Reading a nanobody interface with a Listeriaceae DUF7352 protein

Target, a DUF7352 domain-containing protein from Listeriaceae: MNWKIYKYELEIKDSQTIDVPAESVVLSIKNQHEKPVLYVLSDLDCERKGYIRIECRGTGHPCTGTEPFEIVETVLLDDGNLVFHFFTHRMPIPYRQSIS

Starting nanobody: QVQLQESGGGLVQPGGSLRLSCAASGLTSIAYVMSWYRQAPGKERELVATTIGSRGVTQYADSVKGRFTISRDNAKNTVSLQMNSLKPEDTAVYYCNLYYTDGPGNYEYWGQGTQVTVSS

Co-folded model of the target and the binder:
Amino acid sequence: MNWKIYKYELEIKDSQTIDVPAESVVLSIKNQHEKPVLYVLSDLDCERKGYIRIECRGTGHPCTGTEPFEIVETVLLDDGNLVFHFFTHRMPIPYRQSIS
Amino acid sequence: QVQLQESGGGLVQPGGSLRLSCAASGLTSIAYVMSWYRQAPGKERELVATTIGSRGVTQYADSVKGRFTISRDNAKNTVSLQMNSLKPEDTAVYYCNLYYTDGPGNYEYWGQGTQVTVSS
């Protein structure tokens, strides 16, 4: 096992995914240098891959479409003039190999 | 009524330059996120560059870093994308996007797109 924490700059849009090792744990989403940043603890010895689903909504926006989320992180940008709520899960979804 | 007006697309030779512009009207705040996305045939729409908030913090796709520059004019609510050292891989429809969080209602707006073609 070789655990390290990585960061990923997030886009500001409704939905995105981040590719990570399948043995990973989402730690947080924070403002770093006025950008939303995802922090992930990963086992670098894991060769299997997965993805982290991330949803983003502004205050007062509809929260449709809609998976149960374990983690909510509110990120304040632009001296608090921009407020984004990020929704994600603790663990990634493993990729599956297609069988044809 | 937020409206986005894109301009500046066209045909250019490899190594050439183009400047895209996106003007937003109907905004009630300068606290917004404006971005350029692109979509090539058969591919998913991808982020190219973004400005975040009134201070103009920027993000760039790795494929365009050092070649493209996004800038904003808060007085005109206009965002420009200077595209230098263009490659055939940059050929796509480029879309302006506004992600606007100040208040209820529709919070995301897209322009109609402008074609950029890089071909010898």

The target site comprises strand residues Glu9, Lys35, Leu77 and Asn81 through Phe84, with loop residues including Leu10 through Lys13, Glu34, Gly58, Thr59, His61 and Asp78. Numbering is sequential along each chain, not by an antibody scheme.

All structures and binding effects here come from computation rather than experiment. Each mutant is made from, and compared with, the template, meaning the best design so far. Replacements are always in the binder.

1. Q: What do Ala31 to Thr, Thr58 to Leu, Thr101 to Lys and Tyr107 to Leu do to affinity? A: They greatly reduce predicted affinity. In the template, binder Thr58 hydrogen-bonds through its backbone to target Lys35. In CDR3, Thr101 rests against target Phe84 and Tyr107 hydrogen-bonds to target Asp14, which a leucine side chain cannot do. The mutant cannot be placed reliably, so the cause remains open.

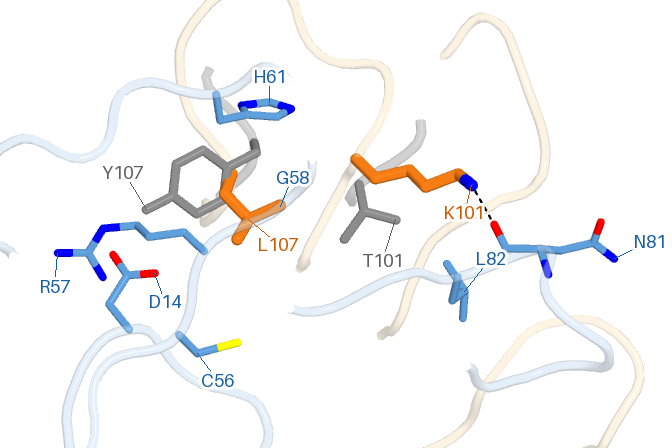
Thr101 to Lys and Tyr107 to Leu, old side chains gray and new orange, with target residues including Asp14, His61 and Asn81 in blue. Here and below, any dashes link polar atoms that lie close in one sampled model; the text goes by what most predictions agree on, which may be fewer bonds.

2. Q: At best estimate, do Ala31 to Ser, Tyr99 to Lys, Gly105 to Glu and Asn106 to Tyr strengthen, weaken or preserve binding? A: They strengthen it, by this prediction, and the mutant becomes the template. In CDR1, Ser31 gains a hydrogen bond to target Asp78. Binder position 106, previously free, now meets target Gly58, His61 and Phe84 and pairs backbones with Thr59. Binder Lys99 keeps only target Phe84 among the tyrosine's partners. The gains apparently outweigh the losses, though no replacement can be credited alone.

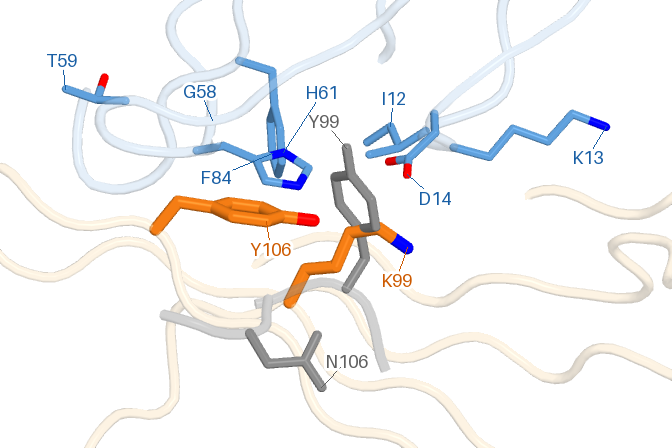
Tyr99 to Lys and Asn106 to Tyr, with target Ile12, Thr59, His61 and Phe84.

3. Q: If Ser31 to Tyr, Tyr32 to Arg, Gln59 to Ser and Thr101 to Ile were the only differences, would binding remain the same? A: No, it is predicted to fall sharply. No dependable complex emerges. Tyrosine may not fit beside target Asp78, and serine may be too short to inherit binder Gln59's hydrogen bonds to target Glu9 and the Leu10 backbone.

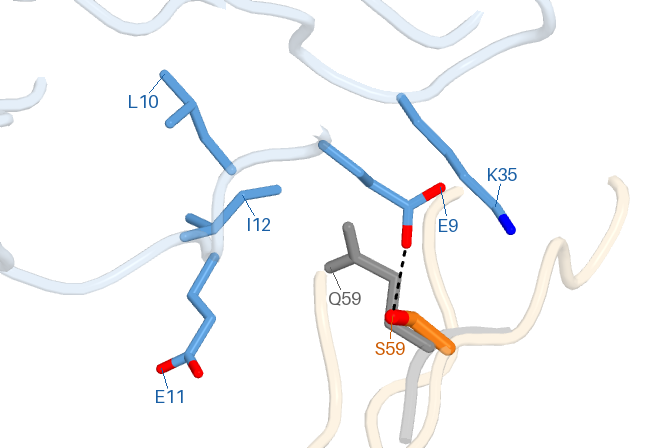
Gln59 to Ser, with target Glu9, Leu10 and Lys35.

4. Q: Can the Gly53 to Lys mutant out-bind the template? A: No, it is predicted to fall far short. This CDR2 glycine only grazes target Asp78 and Leu82. A positive charge near aspartate might look attractive, but the mutant finds no convincing placement, suggesting too little room for lysine.

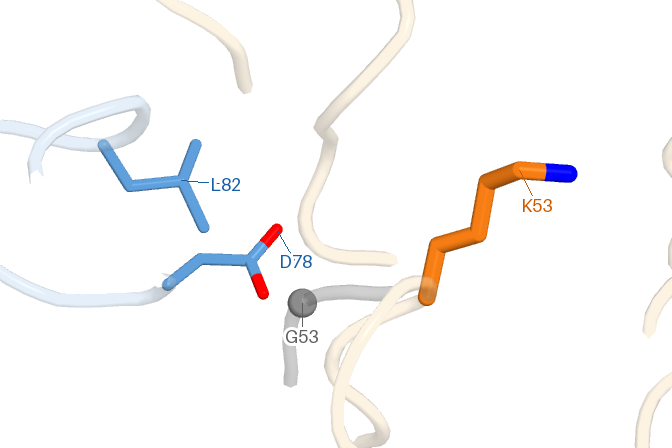
Gly53 to Lys laid onto the earlier design's pose, with target Asp78 and Leu82.

5. Q: Is binding impaired by Gly53 to Asn? A: Yes, predicted binding is impaired. The asparagine hydrogen-bonds to target Glu34 and leans on Asp78, but binder Leu47 loses target Lys13, and binder Lys99 loses target Phe84. A side chain here may shift the whole nanobody, buying local contacts at the cost of distant ones.

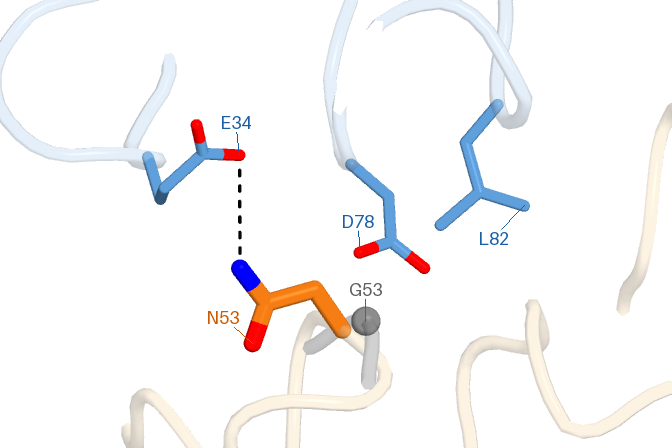
Gly53 to Asn, with target Glu34, Asp78 and Leu82.

6. Q: What does Glu105 to Leu do to affinity? A: It leaves predicted affinity about the same, and the template stays. Either residue merely brushes target Thr59, so this CDR3 position seems too peripheral for the swap from charged to hydrophobic to matter.

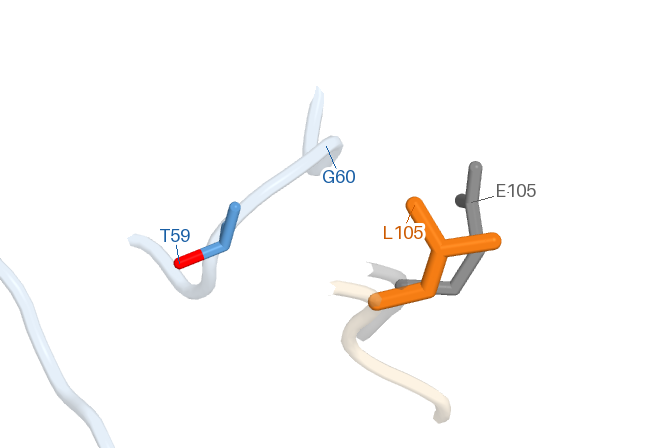
Glu105 to Leu, with target Thr59 and Gly60.

7. Q: Would you estimate that Thr101 to Asp strengthens, weakens or preserves binding? A: It strengthens computed binding and is carried forward. The threonine hydrogen-bonds to the backbone of target Asn81. Aspartate instead bonds to the side chain and backbone of target Thr59 and pairs backbones with target Val83. Its carboxylate is a good hydrogen-bond acceptor, and probably helps CDR3 bridge the target's loop and strand.

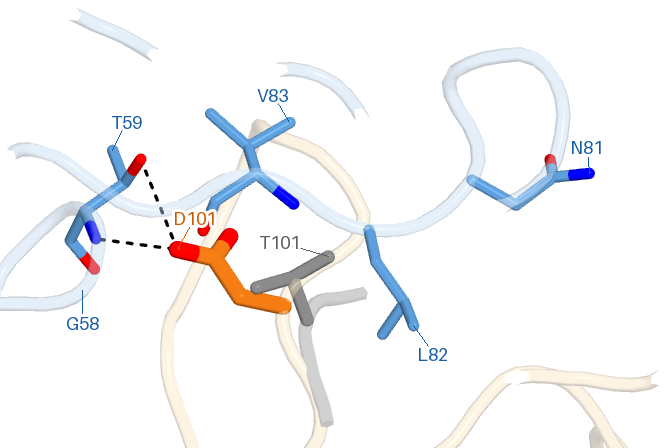
Thr101 to Asp, with target Thr59, Asn81 and Val83.

8. Q: With Ser31 to Lys, Arg55 to Asn, Gln59 to Leu and Pro104 to Thr, would binding remain the same? A: No, modelled binding drops steeply. The binder loses Ser31's hydrogen bond to target Asp78, Arg55's salt bridges to target Glu34 and Asp79, and Gln59's bond to the target Leu10 backbone. The leucine still lies against target Lys35, but packing apparently cannot replace these polar links.

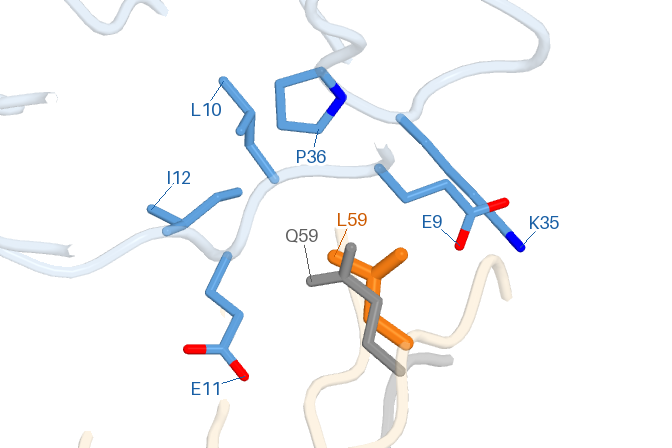
Gln59 to Leu, with target Glu9, Leu10 and Lys35.

9. Q: Can a mutant with Ser31 to Val, Arg55 to Tyr, Gln59 to Lys and Gly103 to Gln out-bind the template? A: No, its predicted binding is far weaker. Without a trustworthy structure, the reasons are guesses: valine has no hydroxyl for target Asp78, and tyrosine has no positive charge for target Glu34 and Asp79.

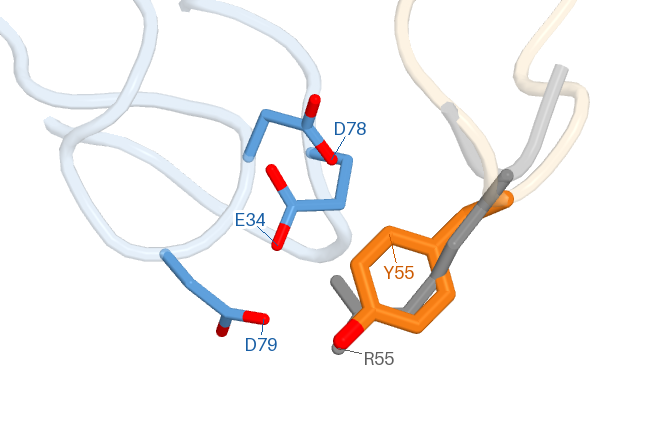
Arg55 to Tyr laid onto the earlier design's pose, with target Glu34, Asp78 and Asp79.

10. Q: Is binding impaired by Val57 to Thr, Lys99 to Glu, Pro104 to Gly and Tyr106 to Asn? A: No, predicted binding is roughly preserved, and the template stays. Binder Glu99 meets target Phe84 just as lysine does, suggesting that this contact needs no particular charge. Binder Asn106 adds hydrogen bonding to target His61, perhaps offsetting binder Asp101's lost hold on target Thr59.

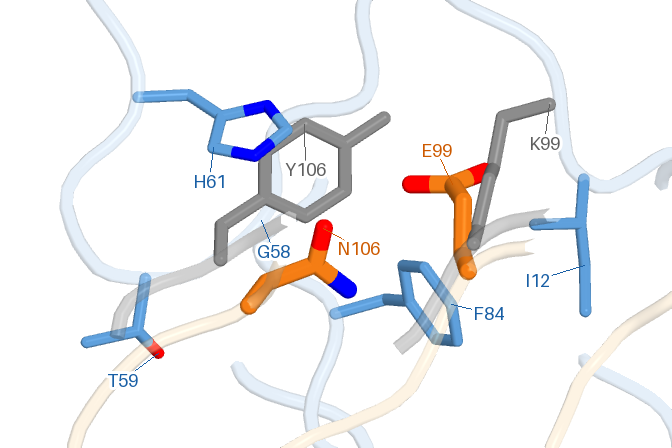
Tyr106 to Asn and Lys99 to Glu, with target Thr59, His61 and Phe84.

11. Q: What do Val57 to Thr, Asp102 to Arg, Pro104 to Gly and Tyr107 to His do to affinity? A: They raise predicted affinity, giving a new template. Their own contacts do not explain it: Thr57 keeps target Lys35 but loses Glu34, and the other three make little or no contact. Elsewhere, binder Asp101 trades target Thr59 for a side-chain bond to the Val83 backbone, binder Tyr106 regains target Phe84, and binder Ser31 regains target Asn81. CDR3 may be settling differently.

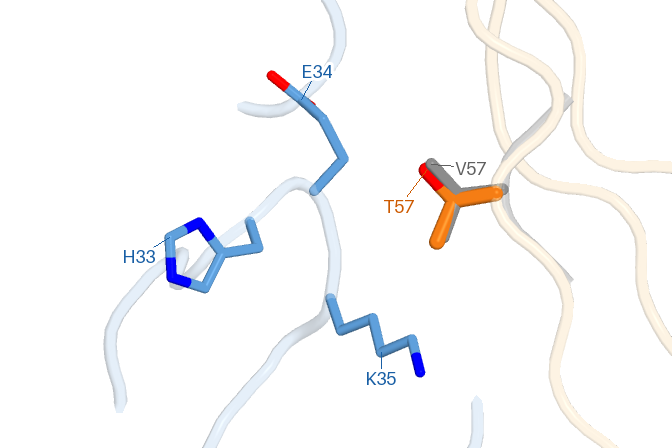
Val57 to Thr, with target His33, Glu34 and Lys35.

12. Q: At best estimate, does Tyr106 to Asn strengthen, weaken or preserve binding? A: It roughly preserves it, by this prediction, and tyrosine stays. Asparagine gives up target Phe84 but retains Gly58, His61 and the backbone pairing with Thr59, and its own backbone bonds to His61. The aromatic ring therefore seems dispensable in this template.

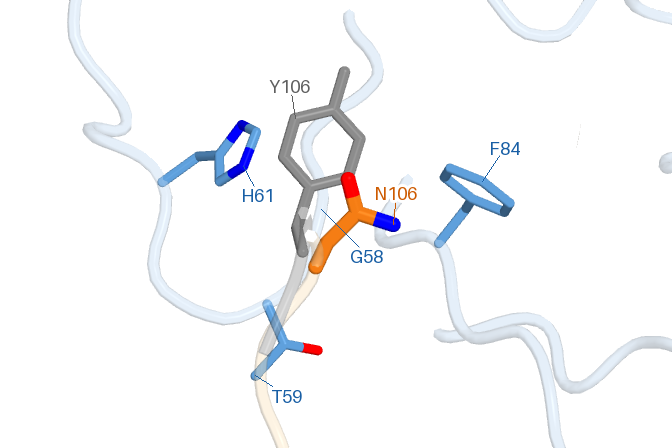
Tyr106 to Asn, with target Gly58, Thr59, His61 and Phe84.

13. Q: If Ile30 to Asn, Val33 to Ile, Gly53 to Ala and Gln59 to Tyr were the only differences, would binding remain the same? A: No, a large decrease is predicted. The mutant's placement is uncertain. In the template, binder Val33 nestles among target Ile12, Leu82 and Phe84. Extra bulk there or at binder position 53 could crowd the interface, and glutamine's bond to target Leu10 is probably lost.

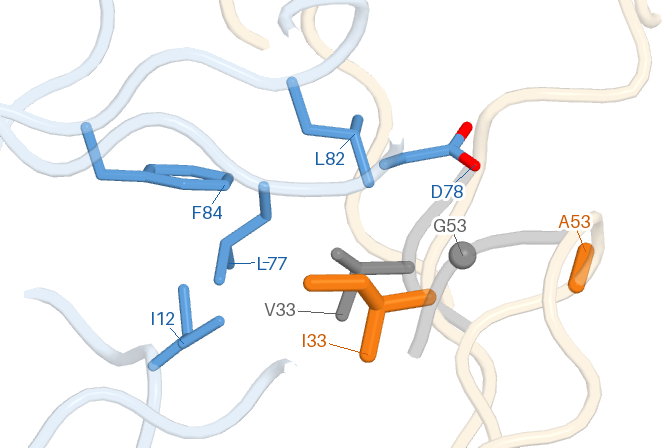
Val33 to Ile and Gly53 to Ala, with target Ile12, Asp78, Leu82 and Phe84.

14. Q: Can a mutant with Ser54 to Pro, Thr57 to Asp, Asp101 to Ala and Gly104 to Ser out-bind the template? A: No, it is computed to fall far short. Proline has neither a hydroxyl nor a backbone NH, and binder Ser54's hydrogen bonds to target Asp78 disappear. Binder Asp57 leaves target Lys35 for the like-charged Glu34, while binder Ala101 bonds to target Val83 through backbone alone. Any of these could contribute.

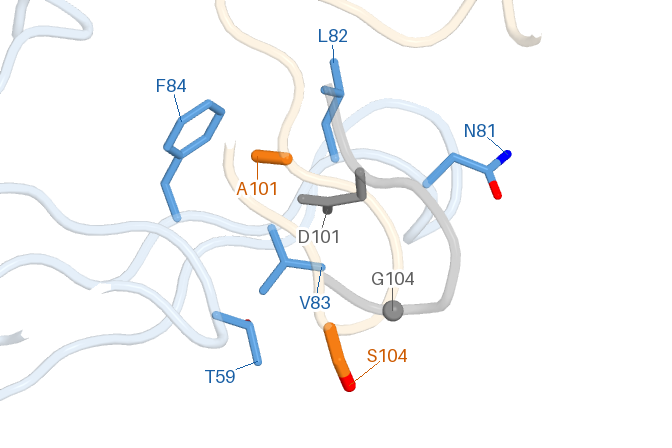
Asp101 to Ala and Gly104 to Ser, with target Thr59, Val83 and Phe84.

15. Q: Is binding impaired by Arg55 to His, Tyr100 to Asn, Asp101 to Asn and Tyr106 to Glu? A: Yes, severely, according to the prediction. Binder Asn101 fails to keep aspartate's bond to the target Val83 backbone. Binder Glu106 still pairs with target Thr59 but sets a charge against hydrophobic Phe84, which may be costly. The other two positions have only faint contacts before and after.

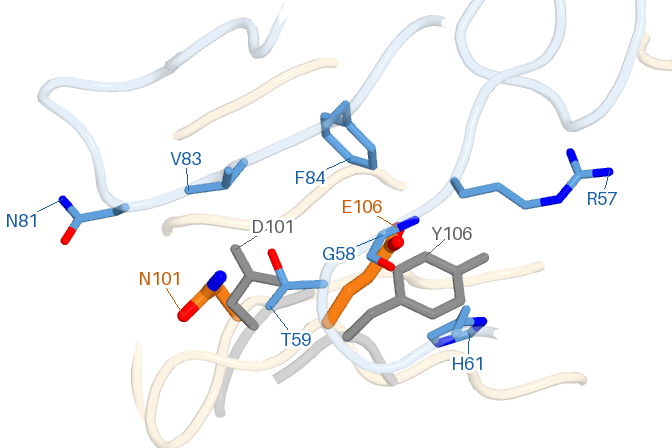
Tyr106 to Glu and Asp101 to Asn, with target Thr59, Val83 and Phe84.

16. Q: What do Val33 to Ala, Thr57 to Asn, Gly104 to Arg and Tyr106 to Leu do to affinity? A: They sharply reduce predicted affinity. The alanine loses target Ile12 and Phe84 and scarcely reaches Leu82, plausibly leaving a hydrophobic gap. The asparagine shifts from target Lys35 to Glu34. The leucine retains tyrosine's partners, making it a less obvious suspect.

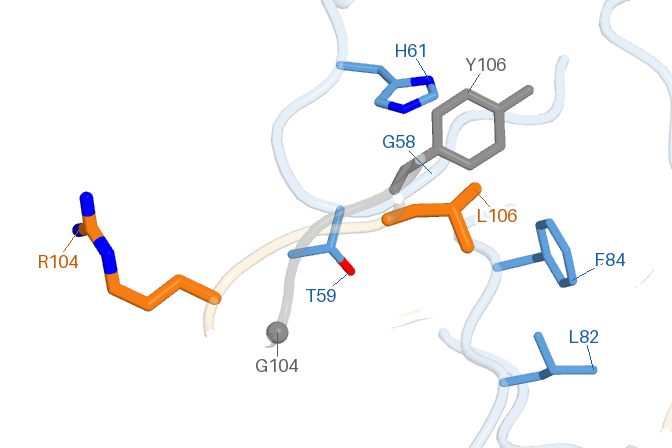
Tyr106 to Leu and Gly104 to Arg, with target Thr59, His61 and Phe84.

17. Q: Would you estimate that Ser31 to Ile, Val33 to Met, Gly53 to Ala and Tyr106 to Ile strengthen, weaken or preserve binding? A: They greatly weaken computed binding. There is no reliable complex to inspect, but three small binder residues grow near target Asp78 and Leu82, so crowding is a reasonable guess.

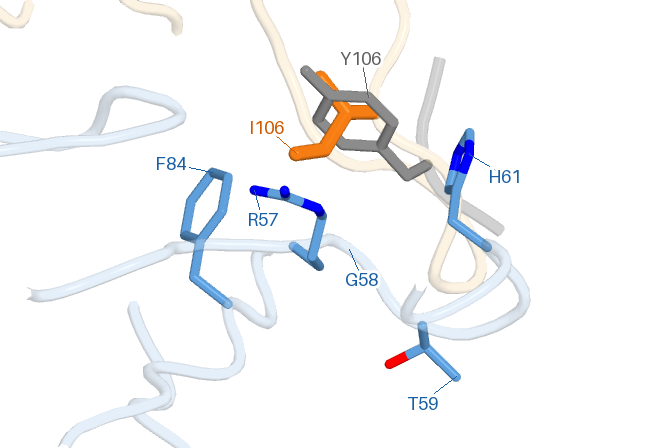
Tyr106 to Ile, with target Gly58, Thr59, His61 and Phe84.

18. Q: If Ser31 to Leu were the only difference, would binding remain the same? A: No, it is predicted to decrease greatly. The serine hydrogen-bonds to target Asp78 and sits against Asn81, whereas the mutant has no credible bound arrangement. Size probably matters as well as the hydroxyl: the starting alanine is accommodated, but every mutant with a residue larger than serine here fares badly, although only leucine is tested alone.

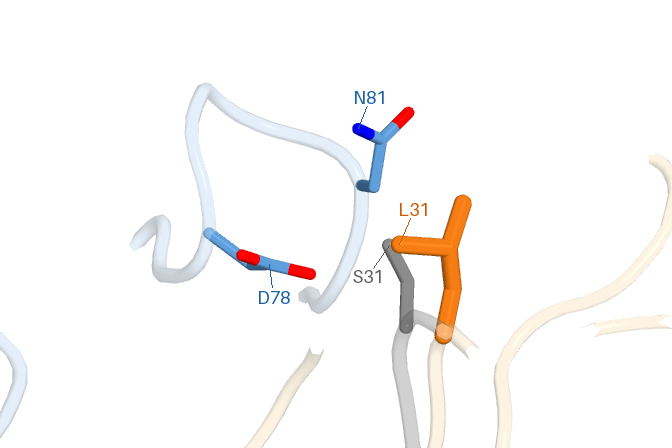
Ser31 to Leu, with target Asp78 and Asn81.

The best design overall is mutant 11, predicted to bind far better than the start, with a confidently modelled interface. It accumulates the replacements of mutants 2, 7 and 11.

Final sequence: QVQLQESGGGLVQPGGSLRLSCAASGLTSISYVMSWYRQAPGKERELVATTIGSRGTTQYADSVKGRFTISRDNAKNTVSLQMNSLKPEDTAVYYCNLKYDRGGEYHEYWGQGTQVTVSS

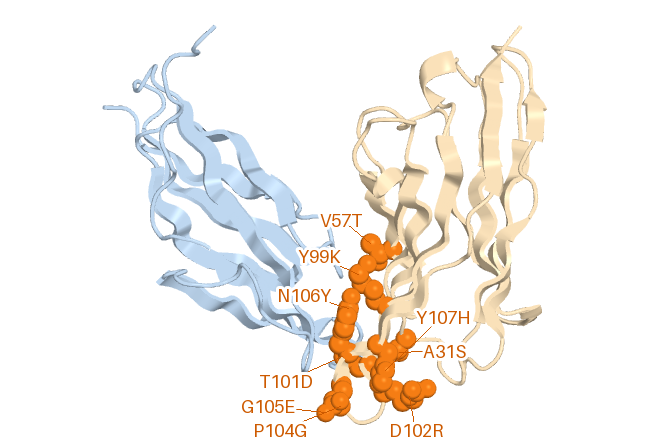
The final complex, target pale blue and binder pale orange, with side chains that differ from the start as orange spheres.

Around target Asp78, the predictions favor small binder residues: Ser31 and Ser54 as hydrogen-bond donors, with glycine at 53. The target's hydrophobic patch of Ile12, Leu82 and Phe84 suits binder Val33, flanked by Ile52 and Lys99. Binder Thr57, Thr58 and Gln59 hold target Lys35, with the glutamine also reaching the target Leu10 backbone, while framework Leu47 lies against target Glu11 and Lys13. In CDR3, the predictions favor aspartate at 101 to bond with the target Val83 backbone, and either tyrosine or asparagine at 106 to pair backbones with target Thr59. Binder position 105 accepts glutamate or leucine.

The clearest things to avoid in the binder are bulk at 31 and a side chain at 53. Resizing Val33, putting proline at 54 and replacing Gln59 or Asp101 also look unfavorable in the predictions, though that evidence comes mostly from combined replacements.